Mutations in a minibinder designed against a Bdellovibrionales thiol-disulfide oxidoreductase

The binder covered a largely helical surface of the target, a thiol-disulfide oxidoreductase from an unclassified member of the Bdellovibrionales. Aromatic and aliphatic side chains made up most of this surface, with a few polar and basic residues alongside. The binder was a 66-residue miniprotein with two helices. All structures and binding effects described here were computed, and only experiments could confirm them.

Target sequence: MDKLTILYDGKCFMCENRVRHFLKLDKANVLTGQDYTQAEFDVSVYHLKMSDVDKYMHSIDSQGNVYQGIDTFIEIFKRIPKYKTLSRLLKLPLIKTIAQGFYHILAVYIRPRLPKRNCSKNVCQ

Starting binder sequence: DDDDDDRERDERRIERIILRILERFFDQFLYMILLRLNRSGGSKVTRRLYRIIRSIFRIFIFAIFQ

This is the structural model for those sequences.
């Protein structure tokens, strides 16, 4: 499988803990996490807007294809053998639509109400 | 070092609460669909199909939060 870079919010403990979980399961070392809240991160390298990146989790493959929302999770699960069958099932239109709906609730209504970590690890004002 | 352990413990607790809330919402969503199918004369096959879909989404939610 080709490599996938996952853009995540390092100030959101839920987001970072999920990415860390996926990286732990990645025995082939094809997943990489990039915290977009770090000072050195430049979103324009990926031709994305920060407002979009902050709304839904994004990922970029080695060919430059950008995925967001449930598509990011489909791409992650494709690369984890334990969840490969789940990734195939999530591609089905009915299942994908329902999963995206529940992910939207999480991303738009639940995540913004969670306590944020105090700045990124060592970049605080 | 103790501050890191306390923070991780609090984060894990909050994540479990979110998981439980999402599972309850999903169970209620499928229950409402099942009620509508029964009112429309849903068959045994239709109810079995929705049980399979329920299992798939429980695995999906688990995969995201574990």
């Amino acid at each position: 499988m080709d490599k996938l870079t996952i853009l995540y919010d390092g100030k959101c403990f839920m987001c970072e803990n999920r990415v860390r979980h996926f990286l732990k399961l990645d025995k082939a070392n094809v997943l990489t996490g990039q915290d977009y809240t770090q000072a050195e991160f430049d979103v324009s390298v990926y031709h994305l807007k920060m407002s979009d990146v902050d709304k839904y989790m994004h990922s970029i493959d080695s060919q430059g294809n950008v995925y967001q929302g449930i598509d990011t999770f489909i791409e992650i699960f494709k690369r984890i053998p334990k969840y490969k069958t789940l990734s195939r099932l999530l591609k089905l239109p009915l299942i994908k639509t329902i999963a995206q709906g529940f992910y939207h609730i999480l991303a738009v209504y639940i995540r913004p109400r969670l306590p944020k970590r105090n700045c990124s690890k060592n970049v605080c004002q | 070092d103790d501050d890191d352990d306390d923070r991780e413990r609090d984060e894990r607790r909050i994540e479990r609460i979110i998981l439980r809330i999402l599972e309850r919402f999903f169970d209620q969503f499928l229950y409402m669909i099942l009620l509508r199918l029964n009112r429309s004369g849903g068959s045994k096959v239709t109810r079995r199909l929705y049980r399979i879909i329920r299992s798939i989404f429980r695995i999906f939610i688990f995969a995201i939060f574990q």

Each candidate was compared with the parent sequence, meaning the best design at that point. Mutations always refer to the binder.

Candidate 1, Phe29→Ile/Phe60→Leu/Phe65→Asp, was predicted to be deleterious. In the parent, Phe29 on the first helix lay against target Phe102. On the second, Phe60 sat among target Ile70, Phe77, Leu86, Leu90 and Ala99, while Phe65 met target Met14 and Leu106. The mutant could not be placed reliably, but removing these rings and introducing a charge probably weakened hydrophobic packing.

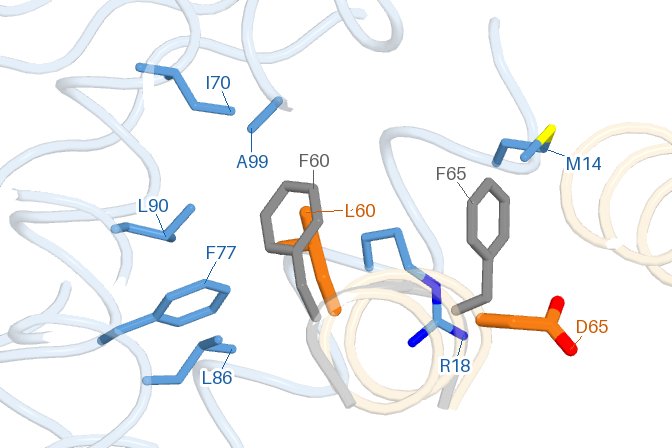
Phe60→Leu and Phe65→Asp near target Met14, Arg18, Ile70 and Phe77, with old side chains in gray, new ones in orange and target residues in blue. Here and below, any dashes link polar atoms that lie close in one sampled model; only those that persist from model to model count as bonds in the text.

For candidate 2, Ile14→Asp/Ile56→Lys, the prediction was neutral, and the parent was kept. Binder Ile14 had rested on target Phe13, and Ile56 on target Leu89 and Ile95. Charges would ordinarily suit such neighbors poorly, and without a dependable model of the complex the tolerance remained unexplained.

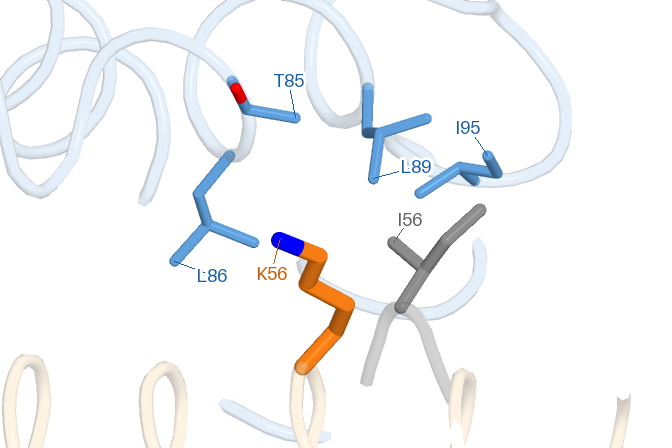
Ile56→Lys with target Thr85, Leu86, Leu89 and Ile95.

Glu15→Leu/Gln66→Lys, candidate 3, was predicted to be deleterious. Glu15 had formed a hydrogen bond with target Asn17 and a salt bridge with target Arg18, and the terminal Gln66 had a backbone hydrogen bond to target His21. The new binding mode was uncertain, although leucine could supply neither of the glutamate's polar interactions.

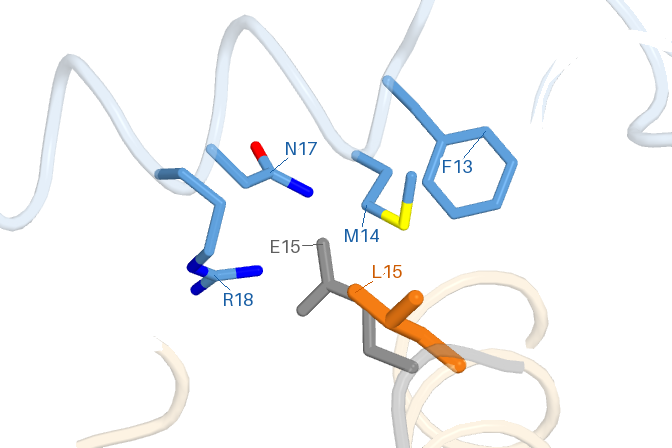
Glu15→Leu, overlaid on the parent pose, beside target Phe13, Met14, Asn17 and Arg18.

Candidate 4 carried Phe25→Met/Phe57→Met/Gln66→Asn and was predicted to be beneficial. Whereas Phe25 had only grazed target Phe102, Met25 packed against target Ile105. Met57 kept the contacts with target Ile98 and Ala99 but gave up Ile95. Asn66 only brushed target His21, which now formed a hydrogen bond with the backbone of binder Ala63. Flexible methionines may have fitted this nonpolar surface better than rigid rings, though no mutation was tested alone. This became the parent sequence.

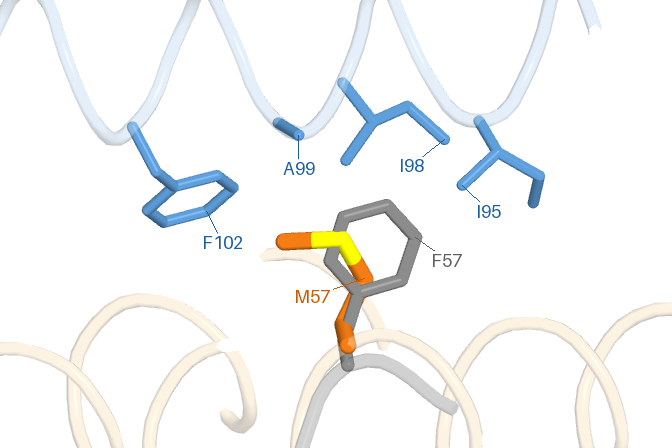
Phe57→Met among target Ile95, Ile98, Ala99 and Phe102.

Candidate 5, Ile56→Tyr/Phe62→Ile/Phe65→Glu, was predicted to be strongly deleterious. In the parent, Phe62 and Phe65 made only glancing contact with target Tyr83 and Arg18, respectively. No reliable complex emerged, so crowding of target Leu89 and Ile95 by the bulky Tyr56 was only one possible cause.

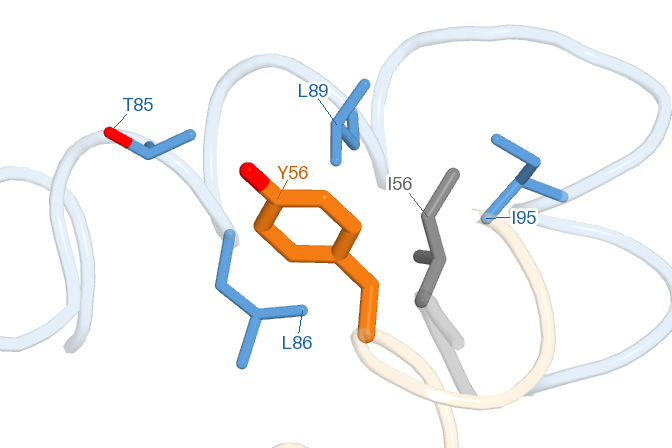
Ile56→Tyr near target Thr85, Leu86, Leu89 and Ile95.

With Arg7→Glu/Glu11→Asp, candidate 6, the predicted effect was markedly deleterious. Arg7 had no stable contact in this parent, whereas Glu11 lay on target Phe13, hydrogen-bonded to Asn17 and paired with Arg117. Aspartate keeps the charge but is one methylene shorter and may have failed to reach these partners; the mutant's placement was too uncertain to tell.

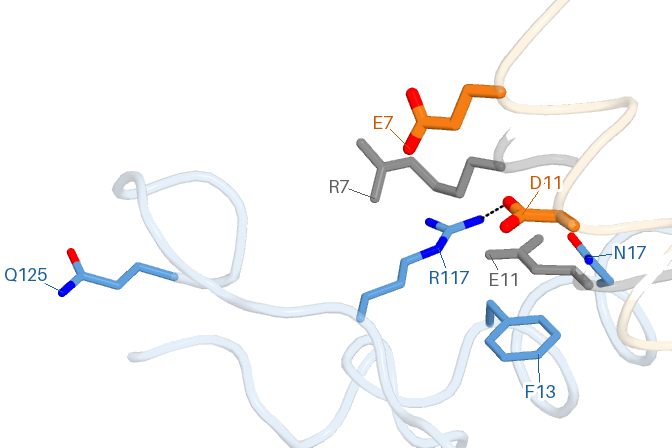
Glu11→Asp and Arg7→Glu with target Phe13, Asn17, Arg117 and Gln125.

Candidate 7 combined Arg7→Lys/Ile56→Leu/Phe60→Tyr and was predicted to be highly deleterious. The substitutions were conservative, yet no trustworthy pose was obtained. Tyrosine would bring a hydroxyl into the nonpolar pocket occupied by Phe60, a plausible penalty, although the altered branching of Leu56 or the change at position 7 could also have contributed.

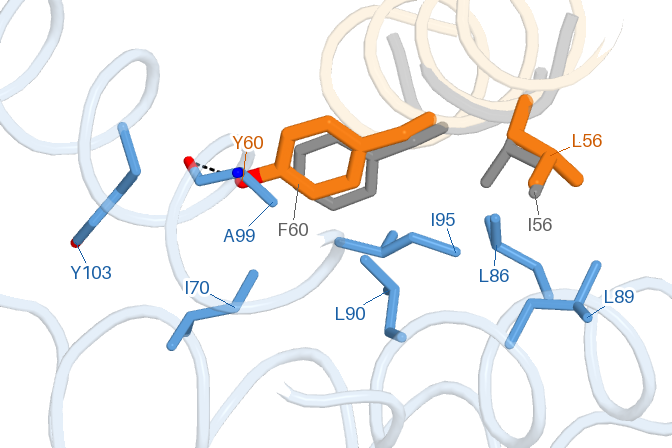
Phe60→Tyr and Ile56→Leu near target Ile70, Leu89, Leu90 and Ala99.

The pair Ile64→Ser/Asn66→His, candidate 8, was predicted to be deleterious. Ile64 had packed against target Arg18 and Phe73 and made a backbone hydrogen bond to Arg18, while Asn66 scarcely reached target His21. The new contacts could not be established, but a small, polar serine would be expected to leave Phe73 poorly covered.

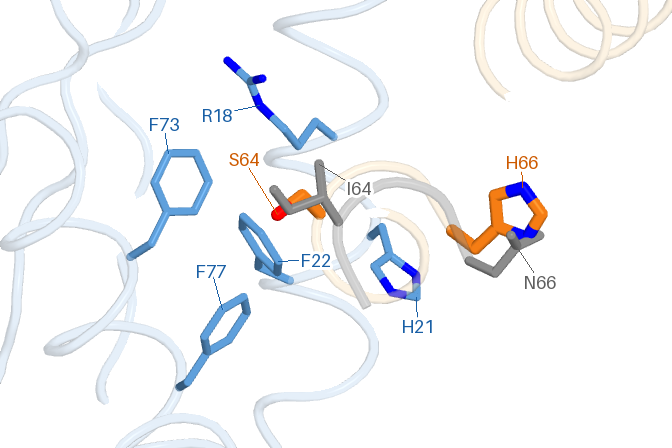
Ile64→Ser and Asn66→His with target Arg18, His21, Phe22, Phe73 and Phe77.

In candidate 9, Glu15→Asp/Ile64→Tyr was predicted to be severely deleterious. The binding mode was again unresolved. The shorter acid may have fallen short of target Asn17 and Arg18, and tyrosine may have been too large for the space beside target Phe73.

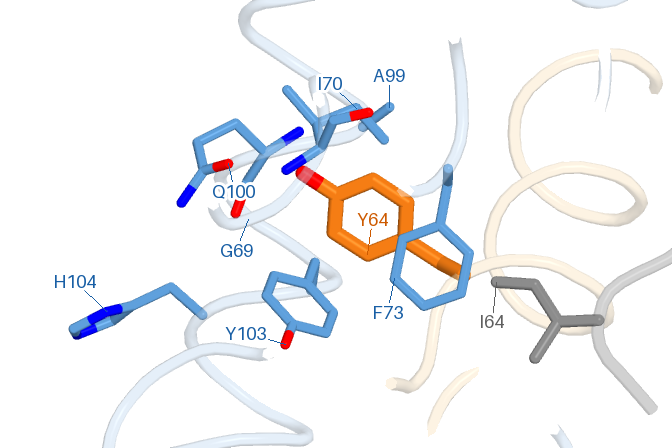
Ile64→Tyr, overlaid on the parent pose, with target Ile70, Phe73, Tyr103 and His104.

Candidate 10, Ala63→Ile/Phe65→Val, had a strongly deleterious predicted effect. Ala63 had nestled against target Phe77 and Tyr83, where a larger residue might not fit, and Phe65 had lightly touched target Arg18. Both replacements are β-branched and could also have destabilized the helix end, but there was no reliable model in which to check this.

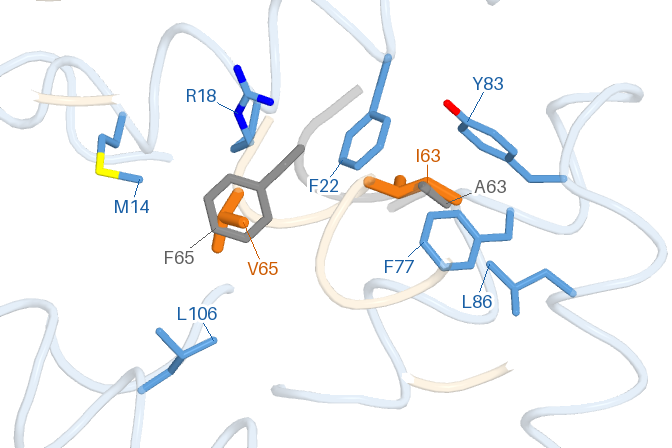
Ala63→Ile and Phe65→Val near target Met14, Arg18, Phe77 and Tyr83.

Leu22→Met/Phe62→Ile, candidate 11, was predicted to be neutral. Binder Met22 packed against target Phe102 and Leu106, which leucine had only skimmed, and Ile62 lost the faint contact with target Tyr83. The Ala63 backbone bond to target His21 and the packing of Ile64 on target Arg18 also disappeared. Gains and losses may have cancelled, and the parent was retained.

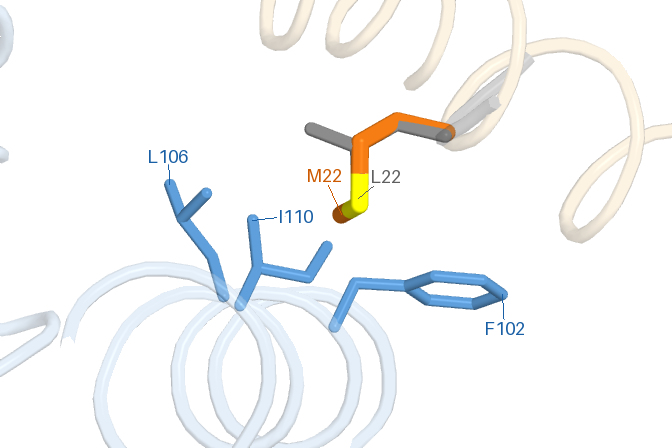
Leu22→Met facing target Phe102, Leu106 and Ile110.

Candidate 12, Leu35→Lys/Ile56→Val, was predicted to be beneficial. Position 35 had no persistent target contact before or after, and Val56 kept the isoleucine's partners, target Leu89 and Ile95. The contacts therefore did not explain the gain; lysine may have suited an exposed site, or the smaller valine may have fitted more easily. Both mutations entered the parent sequence.

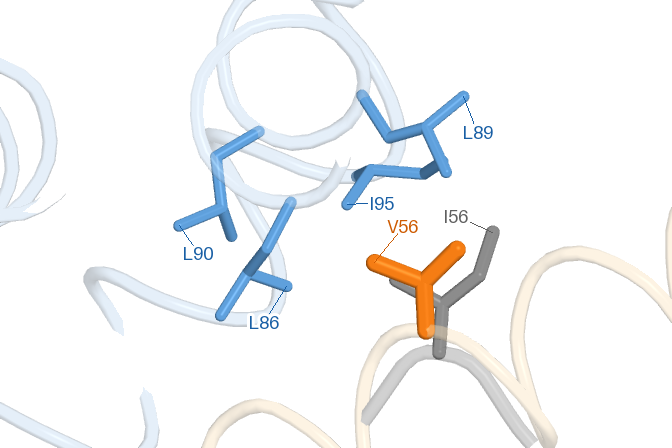
Ile56→Val with target Leu86, Leu89, Leu90 and Ile95.

For candidate 13, Arg7→Leu/Asp10→Arg/Ala63→Ile was predicted to be strongly deleterious. Leu7 removed a positive charge from the vicinity of target Arg117, Arg10 just reached target Pro115, and Ile63 added target Phe22 to its packing partners. However, hydrogen bonds from Glu11 to target Asn17 and from the Asn66 backbone to target His21 were lost, which may have outweighed those changes.

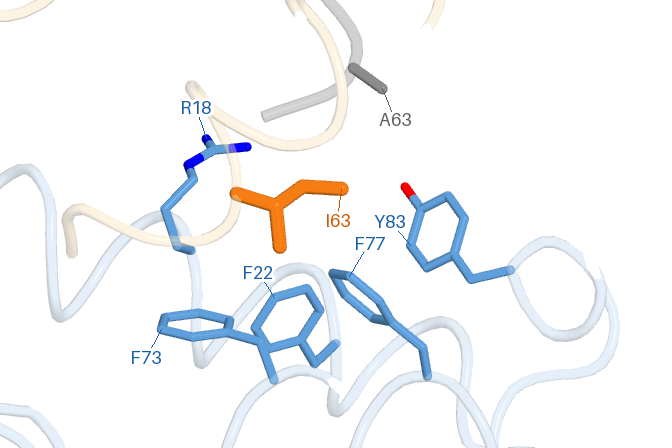
Ala63→Ile, with the parent overlaid on the new pose, near target Phe22, Phe77 and Tyr83.

Candidate 14, Ala63→Ile/Phe65→Asn, was predicted to be deleterious. Ile63 again reached target Phe22, and Asn65, like the phenylalanine, only brushed target Met14 and Arg18. Binder Ile14 gained contact with target Pro115, and the Asn66 backbone bonded to target Arg18. The same hydrogen bonds were lost as in candidate 13, suggesting that the shared Ile63 disturbed the binder's seating.

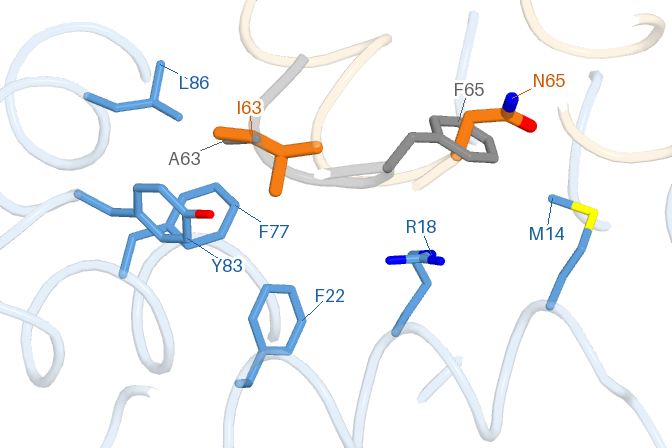
Ala63→Ile and Phe65→Asn with target Met14, Arg18, Phe22, Phe77 and Tyr83.

Arg7→Ser/Ile14→Arg/Phe29→Ser, candidate 15, was predicted to be highly deleterious and gave no dependable pose. Arg7 had lain near target Arg117, Ile14 on target Phe13, and Phe29 on target Ile98 and Phe102. Since an earlier candidate had tolerated a charge at position 14, loss of the Phe29 ring was a plausible, though unisolated, cause.

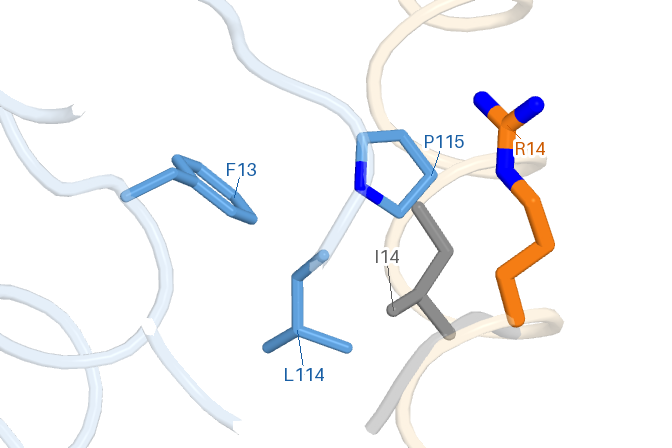
Ile14→Arg beside target Phe13, Leu114 and Pro115.

In candidate 16, the predicted effect of Ala63→Ile/Ile64→Leu was deleterious. Leu64 preserved the packing on target Phe73 and the backbone bond to target Arg18, while Ile63 once more extended to target Phe22. The added contact evidently did not ensure a better fit, perhaps because the site favored a small residue.

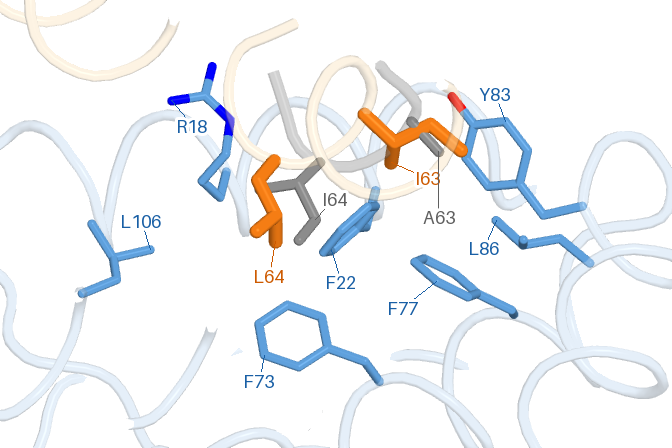
Ala63→Ile and Ile64→Leu with target Arg18, Phe22, Phe73, Phe77 and Tyr83.

Candidate 17, Val56→Thr/Ile64→Leu, was predicted to be strongly beneficial. Thr56 still met target Leu89 and Ile95, Leu64 kept the isoleucine's interactions, and Phe65 now packed against target Arg18. Threonine resembles valine in shape but is more polar, and leucine favors helices more than isoleucine does. Either property may have helped, although the modest contact changes did not account for so large a gain. This became the parent sequence.

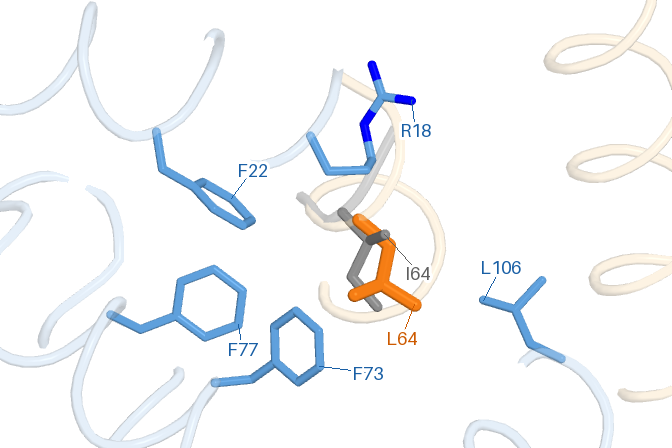
Ile64→Leu among target Arg18, Phe22, Phe73, Phe77 and Leu106.

Candidate 18 introduced Asp6→Pro/Asp10→Arg/Glu15→Leu and was predicted to be severely deleterious. Positions 6 and 10 stayed clear of the target, while Leu15 exchanged the bonds to target Asn17 and Arg18 for packing on target Met14. The binder shifted, gaining nonpolar contacts through Phe26, Ile59 and Phe60 but losing those of Glu11 with target Asn17 and Ile14 with target Phe13. This suggested that the polar bonds helped position the first helix, though proline may also have distorted it.

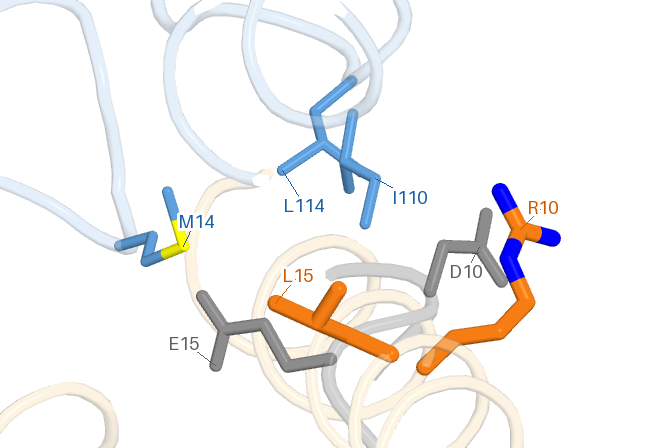
Glu15→Leu and Asp10→Arg, with the parent overlaid on the new pose, near target Met14, Ile110 and Leu114.

Ile52→Leu/Ala63→Gln, candidate 19, was predicted to be deleterious. Leu52 packed on target Leu89 and Ile95, improving on a marginal contact, and Gln63 added a hydrogen bond to target Tyr83. Phe60 also reached target Phe73. However, Glu15 lost its salt bridge with target Arg18, and Phe65 traded packing on that arginine for a backbone bond. Enlarging position 63 may again have disturbed the neighboring interactions.

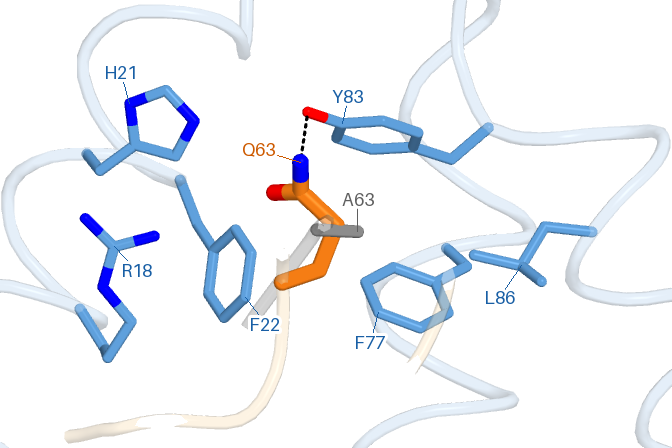
Ala63→Gln with target Arg18, His21, Phe22, Phe77 and Tyr83.

The best design was candidate 17, which carried Phe25→Met/Leu35→Lys/Ile56→Thr/Phe57→Met/Ile64→Leu/Gln66→Asn relative to the start. It was predicted to be a large improvement, with a confidently modelled interface.

Final binder sequence: DDDDDDRERDERRIERIILRILERMFDQFLYMILKRLNRSGGSKVTRRLYRIIRSTMRIFIFALFN

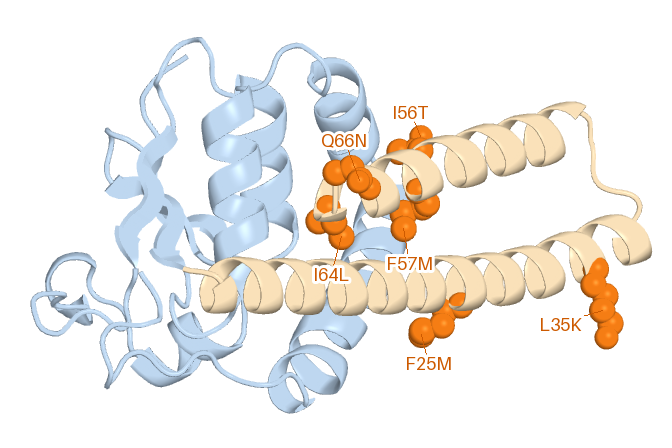
The final complex, with the target in pale blue, the binder in pale orange and side chains that differ from the start as orange spheres.

Overall, the predictions favored a broad hydrophobic face supported by specific polar bonds. On the binder's second helix, they favored Phe60 in the pocket formed by target Ile70, Phe77, Leu90 and Ala99, a small alanine at 63 against target Phe77 and Tyr83, leucine at 64 on target Phe73, and phenylalanine at 65 over target Met14 and Arg18. Compact threonine or valine suited position 56, and methionine at 57 covered target Ile98, Ala99 and Phe102. On the first helix, the best model used Met25, Phe26 and Phe29 along target Ile98, Phe102 and Ile105, and Ile18 against target Ile110 and Leu114. Glutamates at 11 and 15 engaged target Asn17, Arg117 and Arg18.

The predictions disfavored shortening either glutamate, making position 15 nonpolar, enlarging Ala63, placing tyrosine at 56 or 64, and replacing Phe29, Phe60 or Phe65. Candidates that replaced Arg7 also fared poorly, despite its proximity to a like charge. Because every candidate combined mutations, these preferences remained inferences about individual positions.